Mutating a Helical Minibinder Against a Chloroflexota Peptidase

The starting design was a 63-residue minibinder that laid two helices against a peptidase from Chloroflexota. All structures and effects on binding described here came from computer prediction, and none was measured in a laboratory.

Target sequence: MKIPKAFREAMLSHAIENYPNECCGVLSGMDNIATYHYPMENAASSPFRYEFEGKEHIKVIKSIEEHNWDVLCIYHSHTGSEARLSDTDLRLITYPDSYYLIISLKDSDNPDIRAYKVEELTEWTSEAPATYGNPIEEPIDWI

Starting binder sequence: QRSRRIRRIRRLRYLLPILYQELRRAREKGDDDFVKIVMEMIKMIIKELEEEEEEEEEEEEEQ

Computed backbone of the complex, before any changes:
């Protein structure tokens, strides 16, 4: 996956500005290259989890559809833990085909950014939602 | 391309429950402008999912 260095710096600034709360947002993309950065509000207002604000979430997806882009990356920050998907993160997955970027500020002098793809473990049924797991770390090419 | 279209259709299927939830919330708040936006998105997605289902059925019958 290819991401402009300017978007890396913008996501880091976004995470730092929201510390000690988690930040979140979206990168749109085309052909596995990020096209636009959508910094978003964490409606949870929490250092332990994130939640997209509903109206903003819909407006961002509408914009991505209008540009004929993909929802390339979903990102959020961890303020006290490693750059890894938590069990809570896995339960709350909405976009199973996107990369999941985690920005760790556990060492705020050395922020760590990692990307993951997830696997669908069980299919959605009338009795239960789909579940996800087995995150695989994916390389980021900063361009 | 086909793989990008498949990913988009899958995204649209997962987005529908979210849109219905936000529609309910917008109606409860009386946010009429946002209700219109969400309803237009729901209509577009349903149309696209129906078209995809019809194309899949036609391809299966031709095989």
């Amino acid at each position: 996956m290819k991401i402009p260095k300017a978007f890396r710096e913008a996501m880091l600034s976004h995470a730092i500005e929201n510390y000690p709360n988690e930040c979140c947002g979206v990168l749109s993309g085309m052909d596995n290259i990020a096209t636009y950065h959508y910094p978003m509000e964490n409606a949870a207002s929490s250092p332990f989890r994130y939640e997209f604000e509903g109206k903003e979430h819909i407006k961002v997806i509408k914009s991505i559809e209008e540009h004929n882009w993909d929802v390339l990356c979903i990102y959020h920050s961890h303020t006290g833990s490693e750059a890894r998907l938590s069990d809570t993160d896995l339960r709350l997955i909405t976009y199973p085909d996107s990369y999941y970027l985690i920005i760790s500020l556990k060492d705020s002098d050395n922020p760590d950014i990692r990307a993951y793809k997830v696997e669908e473990l069980t299919e959605w049924t009338s009795e239960a939602p789909a579940t996800y797991g087995n995150p695989i770390e994916e390389p980021i090419d900063w361009i | 391309q086909r793989s990008r279209r498949i990913r988009r259709i899958r995204r649209l299927r997962y987005l529908l429950p979210i849109l219905y939830q936000e529609l309910r919330r917008a109606r409860e708040k009386g946010d009429d402008d946002f209700v219109k936006i969400v309803m237009e998105m729901i209509k577009m997605i349903i149309k696209e999912l129906e078209e995809e289902e019809e194309e899949e059925e036609e391809e299966e019958e031709e095989q």

The binder's first helix presented R4, R7, R8, R10 and R11 to the target's acidic E65, D70 and D97. Further along, Y14 rested on the target's P96, while I18, L19 and E22 lay against a target helix around H57 and I58. The binder's loop residue D31 paired with the target's K55, and F34, I37 and M41 of its second helix covered the target's K55, I58 and K62. Each variant was compared with the template, the best design up to that point.

The first variant combined R4→Q and M41→W. In terms of predicted binding, it was a step backward from the starting design. R4 had formed a salt bridge with the target's D70 and hydrogen bonds with N68, whereas the shorter, neutral glutamine held no steady contact. Tryptophan added the target's I61 to the methionine's contacts, but the pose shifted, and the binder's R7 and R10 lost their salt bridges. Either the missing charge or the added bulk could have been responsible.

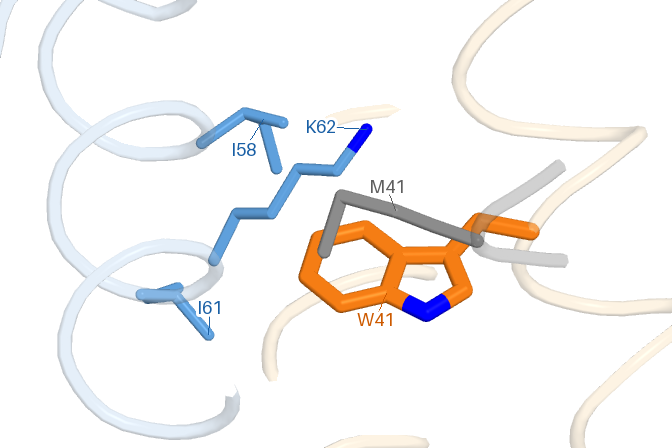
M41→W beside the target's I58, I61 and K62, with the old side chain in gray, the new one in orange and target residues in blue. These views use one predicted model apiece and draw its polar contacts as dashes; the description keeps to bonds found in a majority of the models.

Introducing L15→F and M41→L was predicted to raise binding. L15 had only grazed the target's I61 and Y95, while phenylalanine packed against both and reached V71, suggesting that the larger ring filled a hydrophobic patch better. Leucine at 41 kept the target's K62 but gave up I58. The binder's R11 gained hydrogen bonds to the target's N68 and W69 backbone, and Y14 gained one to D97, although R4 lost its salt bridge. This variant became the template, with both mutations carried forward.

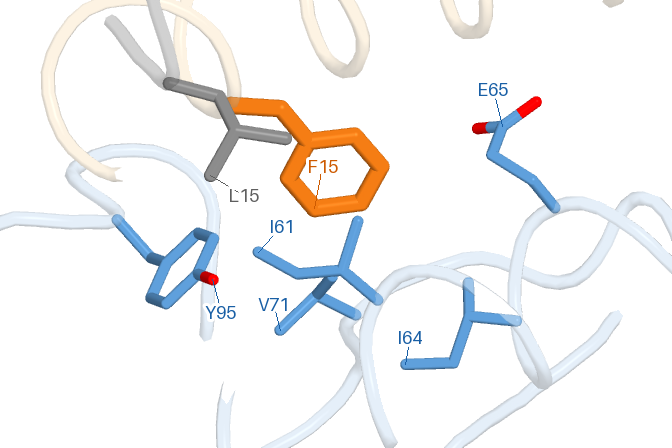
L15→F among the target's I61, I64, E65, V71 and Y95.

The binder was next changed by R11→K and F34→Y. What followed for modelled binding was severe impairment. R11 had bridged the target's E65 and D70 while packing on V71. Lysine kept E65 and the hydrogen bonds but lost D70 and V71, perhaps because its small amino group cannot span partners as arginine's broad guanidinium can. Tyrosine at 34 hydrogen-bonded to the backbone of the target's G54 but let go of I58.

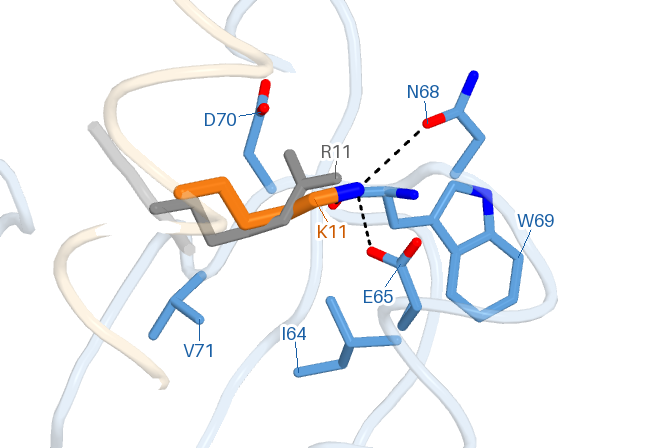
R11→K near the target's E65, N68, W69, D70 and V71.

For computed binding, L12→K with L41→M was a large step backward. L12 had packed against the target's E65, and lysine hardly met it despite the opposite charge. The restored methionine regained the target's I58, but the new hydrogen bonds of the binder's R11 and Y14 disappeared, and R4 resumed its earlier contacts. Evidently F15 alone did not guarantee the template's arrangement.

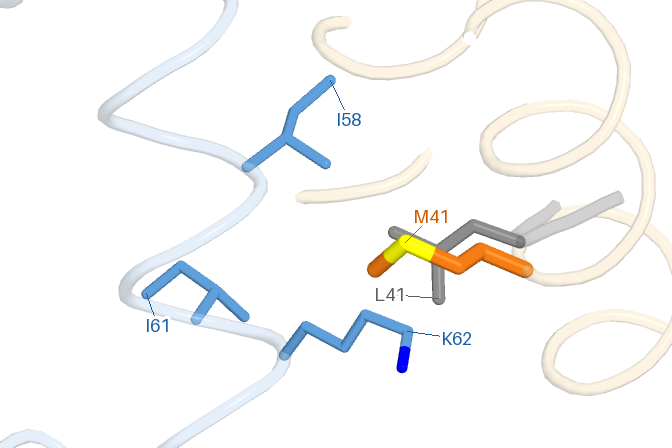
L41→M beside the target's I58, I61 and K62.

Introducing Y14→E and E22→Q was expected to lower binding sharply. Y14 had lain on the target's P96 and D97 and hydrogen-bonded to the latter. Glutamate touched Y95 instead and placed a negative charge near D97, a likely source of repulsion. Glutamine at 22 kept the target's I58 but lost G54.

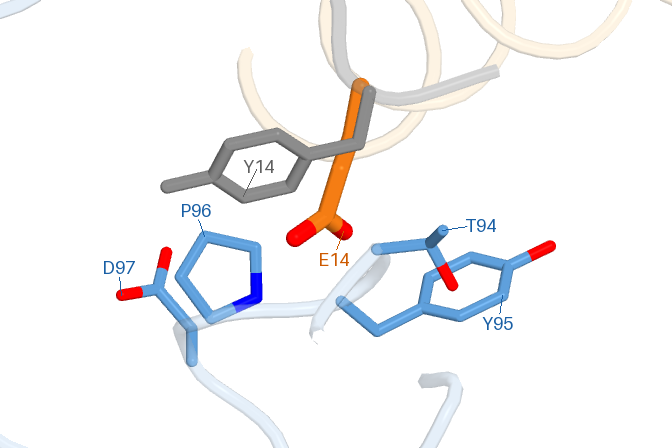
Y14→E near the target's T94, Y95, P96 and D97.

The template was then altered by R8→K and I45→L, and the predicted result was enhanced binding. Lysine gave up the salt bridge that R8 had made with the target's E65. Leucine at 45 packed on E65, where isoleucine had only brushed I61. The binder's F15 also reached the target's I64, and I18 and L19 settled on I61. Closer hydrophobic packing may have outweighed the lost ion pair, although neither mutation was tested alone. Both were carried forward in the new template.

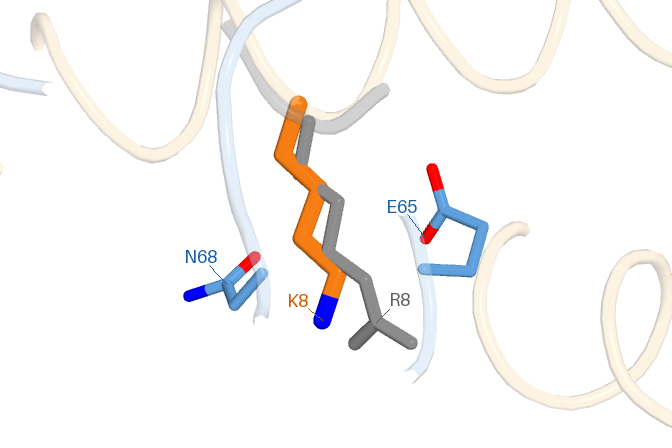
R8→K beside the target's E65 and N68.

In terms of predicted binding, L12→M with E22→Y fell far below this template. Methionine lost the leucine's contact with the target's E65. Tyrosine at 22 exchanged the target's I58 for packing and a hydrogen bond with H57. Meanwhile the binder's R11 lost its links to E65, N68 and W69, so the gain at one end of the helix may have been paid for at the other.

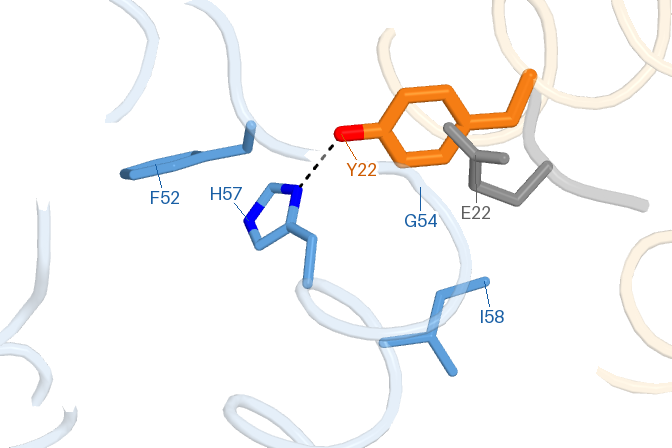
E22→Y near the target's F52, G54, H57 and I58.

Introducing R7→Y and F15→K greatly lowered computed binding. Tyrosine could not replace the salt bridge between R7 and the target's D70. Lysine at 15 paired with the target's E65 but abandoned I61, I64, V71 and Y95, a greasy surface poorly suited to a charge. The binder's R11 again lost its E65 salt bridge and its hydrogen bonds, possibly because the lysine competed with it.

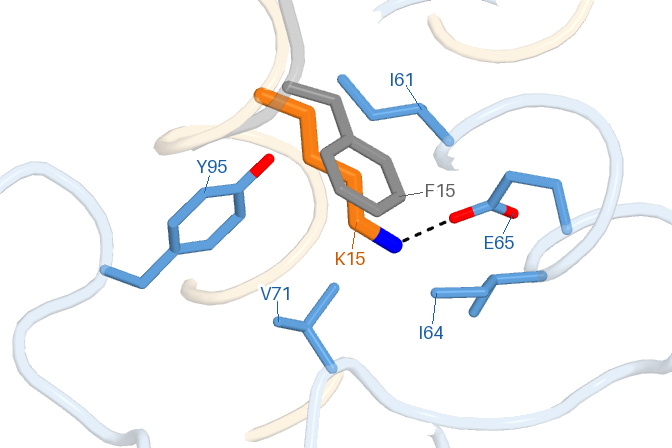
F15→K among the target's I61, I64, E65, V71 and Y95.

Another variant carried R4→A and L41→A. The modelled consequence was impaired binding. R4 by now only skimmed the target's M30 and N68, so it had little contact to lose. Alanine at 41 no longer reached the target's K62, and the binder's V38 came away from I58. This points tentatively to lost packing along the second helix.

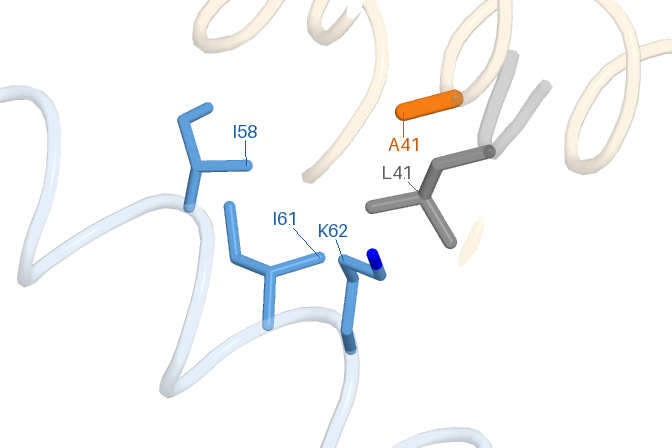
L41→A beside the target's I58, I61 and K62.

For predicted binding, Y14→K with D31→S was a major setback. Lysine formed a salt bridge with the target's D97 but gave up the ring's packing on Y95 and P96, and the binder's R10 lost its own bridge to D97. The ion pair had in effect only changed hands. Serine at 31 also removed the salt bridge to the target's K55.

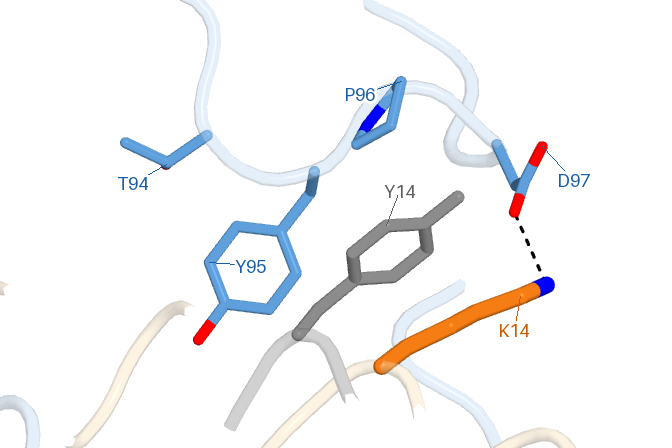
Y14→K near the target's T94, Y95, P96 and D97.

Introducing R7→H and F34→Q was predicted to weaken binding greatly. Histidine, shorter than arginine and mostly neutral, lost the target's D70 and found no other steady partner. Glutamine at 34 stayed on the target's K55 but left I58, which is better matched by a nonpolar group. The binder's Y14 also lost its hydrogen bond to D97.

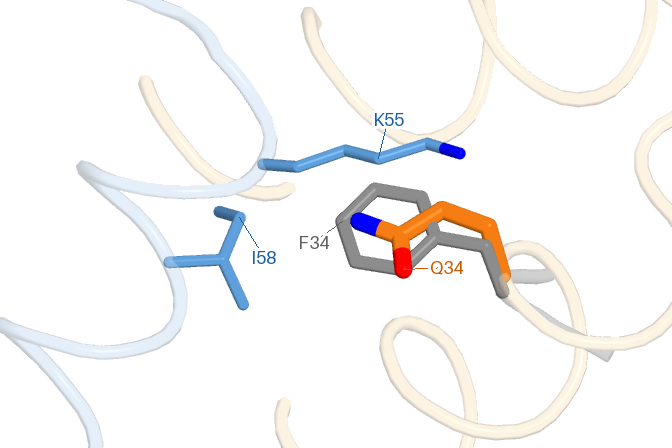
F34→Q beside the target's K55 and I58.

The binder was changed by K8→R and F34→L, and computed binding suffered heavily. Arginine at 8 recovered its salt bridge with the target's E65, but the binder's R11 lost E65 and V71, and R10 lost D97. Leucine at 34 lay on the target's G54 and K55 and missed I58, suggesting that hydrophobic character alone could not stand in for the ring.

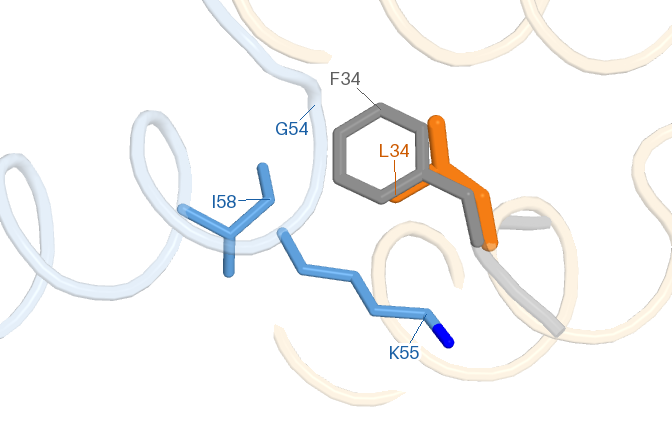
F34→L near the target's G54, K55 and I58, with the old binder laid onto the new pose.

In terms of expected binding, R11→H with E22→S was far inferior to the template. The complex could not be modelled with confidence, so no new contacts could be assigned. R11 had tied together the target's E65, N68, W69, D70 and V71, a network that histidine probably lacks the reach and charge to sustain. Serine also shortened a side chain that had rested on the target's G54 and I58.

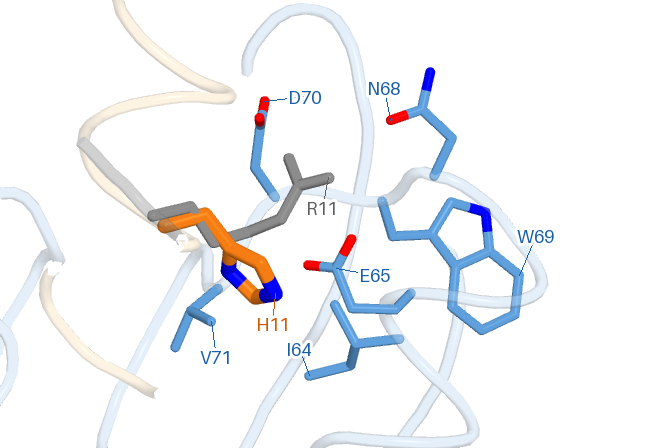
R11→H near the target's E65, N68, W69, D70 and V71, with the variant laid onto the earlier design's pose.

Introducing F34→E and I46→T lowered predicted binding. Glutamate packed on the target's K55 without forming a salt bridge, and it lost I58. Neither residue at 46 steadily touched the target, so position 34 is the likelier cause, though an effect of threonine on the binder's own helix cannot be excluded.

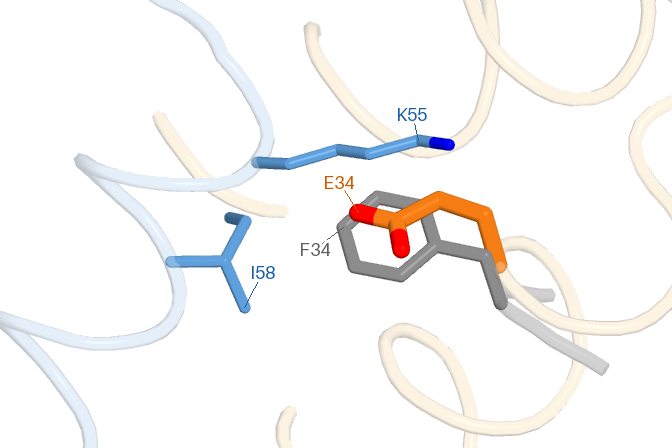
F34→E beside the target's K55 and I58.

The template next received L12→Y and F15→L, bringing a steep decline in modelled binding. Tyrosine at 12 kept the packing on the target's E65 and added a hydrogen bond. Leucine at 15 retained the target's I61 and Y95 but lost I64, E65 and V71, while the binder's R11 lost its hydrogen bonds and its contact with V71. The phenylalanine ring may have helped to seat that arginine.

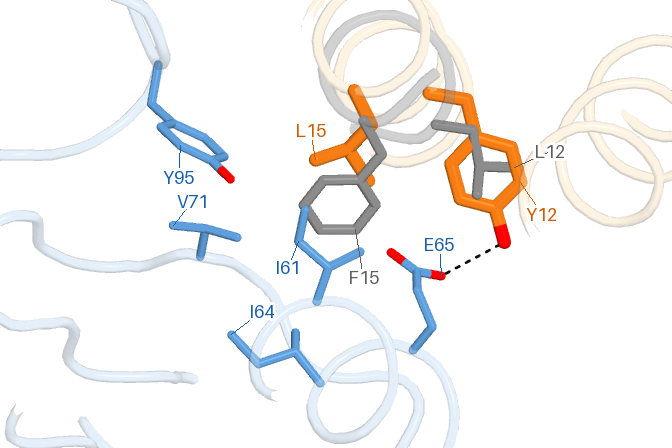
F15→L and L12→Y near the target's I61, I64, E65, V71 and Y95.

For computed binding, F34→Y with L41→V was a step backward. Tyrosine again kept the target's K55 and lost I58, and the shorter valine scarcely reached K62. The binder's L19 and V38 also lost packing, which a new salt bridge from R4 to the target's D31 apparently did not offset. The drop was smaller than when F34→Y accompanied R11→K, hinting that the lysine had been costly, although the templates differed.

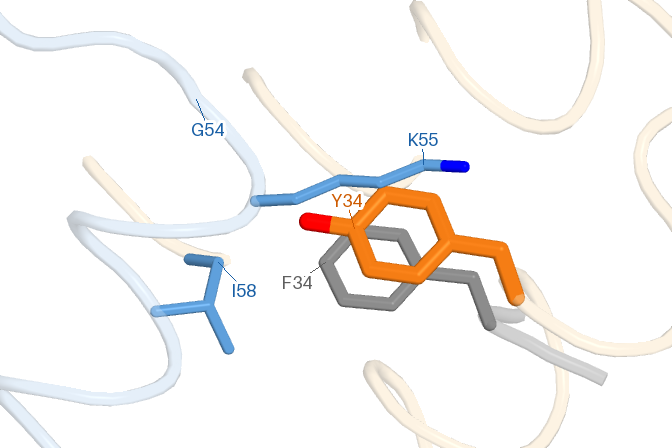
F34→Y near the target's G54, K55 and I58.

Introducing F15→L and E22→S was predicted to reduce binding drastically. No reliable placement of the binder emerged, so contacts could not explain the result. Both mutations shrank side chains that had packed on the target, F15 around I61 and V71 and E22 on G54 and I58, and the helix may have been left with too little support.

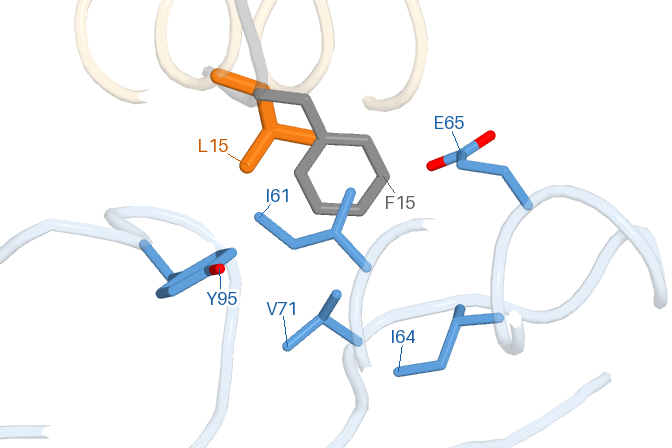
F15→L among the target's I61, I64, E65, V71 and Y95.

The best design overall was the template carrying R8→K, L15→F, M41→L and I45→L. Its interface was modelled with confidence, and it was predicted to bind far better than the starting design.

Final binder sequence: QRSRRIRKIRRLRYFLPILYQELRRAREKGDDDFVKIVMELIKMLIKELEEEEEEEEEEEEEQ

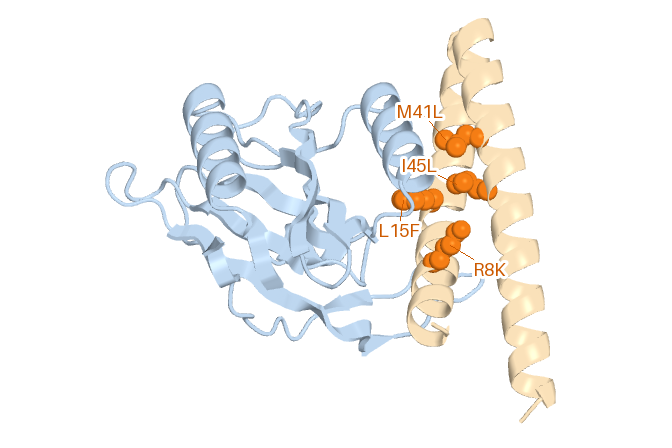
The final complex, with the target in pale blue, the binder in pale orange and the side chains that differ from the start as orange spheres.

Because mutations came in pairs, preferences at single positions remain inferences. The predictions favor a hydrophobic center, with phenylalanine at binder position 15 covering the target's I61, I64, V71 and Y95, supported by I18 and L19. Beside it they favor arginine at 11 to engage the target's E65, N68, W69 and D70, arginine at 7 for D70, and tyrosine at 14 to lie on Y95 and P96 while hydrogen-bonding to D97. Along the target's helix, the favored binder residues are phenylalanine at 34 and glutamate at 22 against I58, leucine at 41 against K62, and leucines at 12 and 45 against E65.

The predictions disfavor shrinking or charging the rings at 14 and 15, replacing R7 or R11, and any tested substitute for F34, each of which lost the target's I58. They also caution against trading packing for an extra polar contact, since new salt bridges from positions 8, 14 and 15 each came with the loss of an existing one.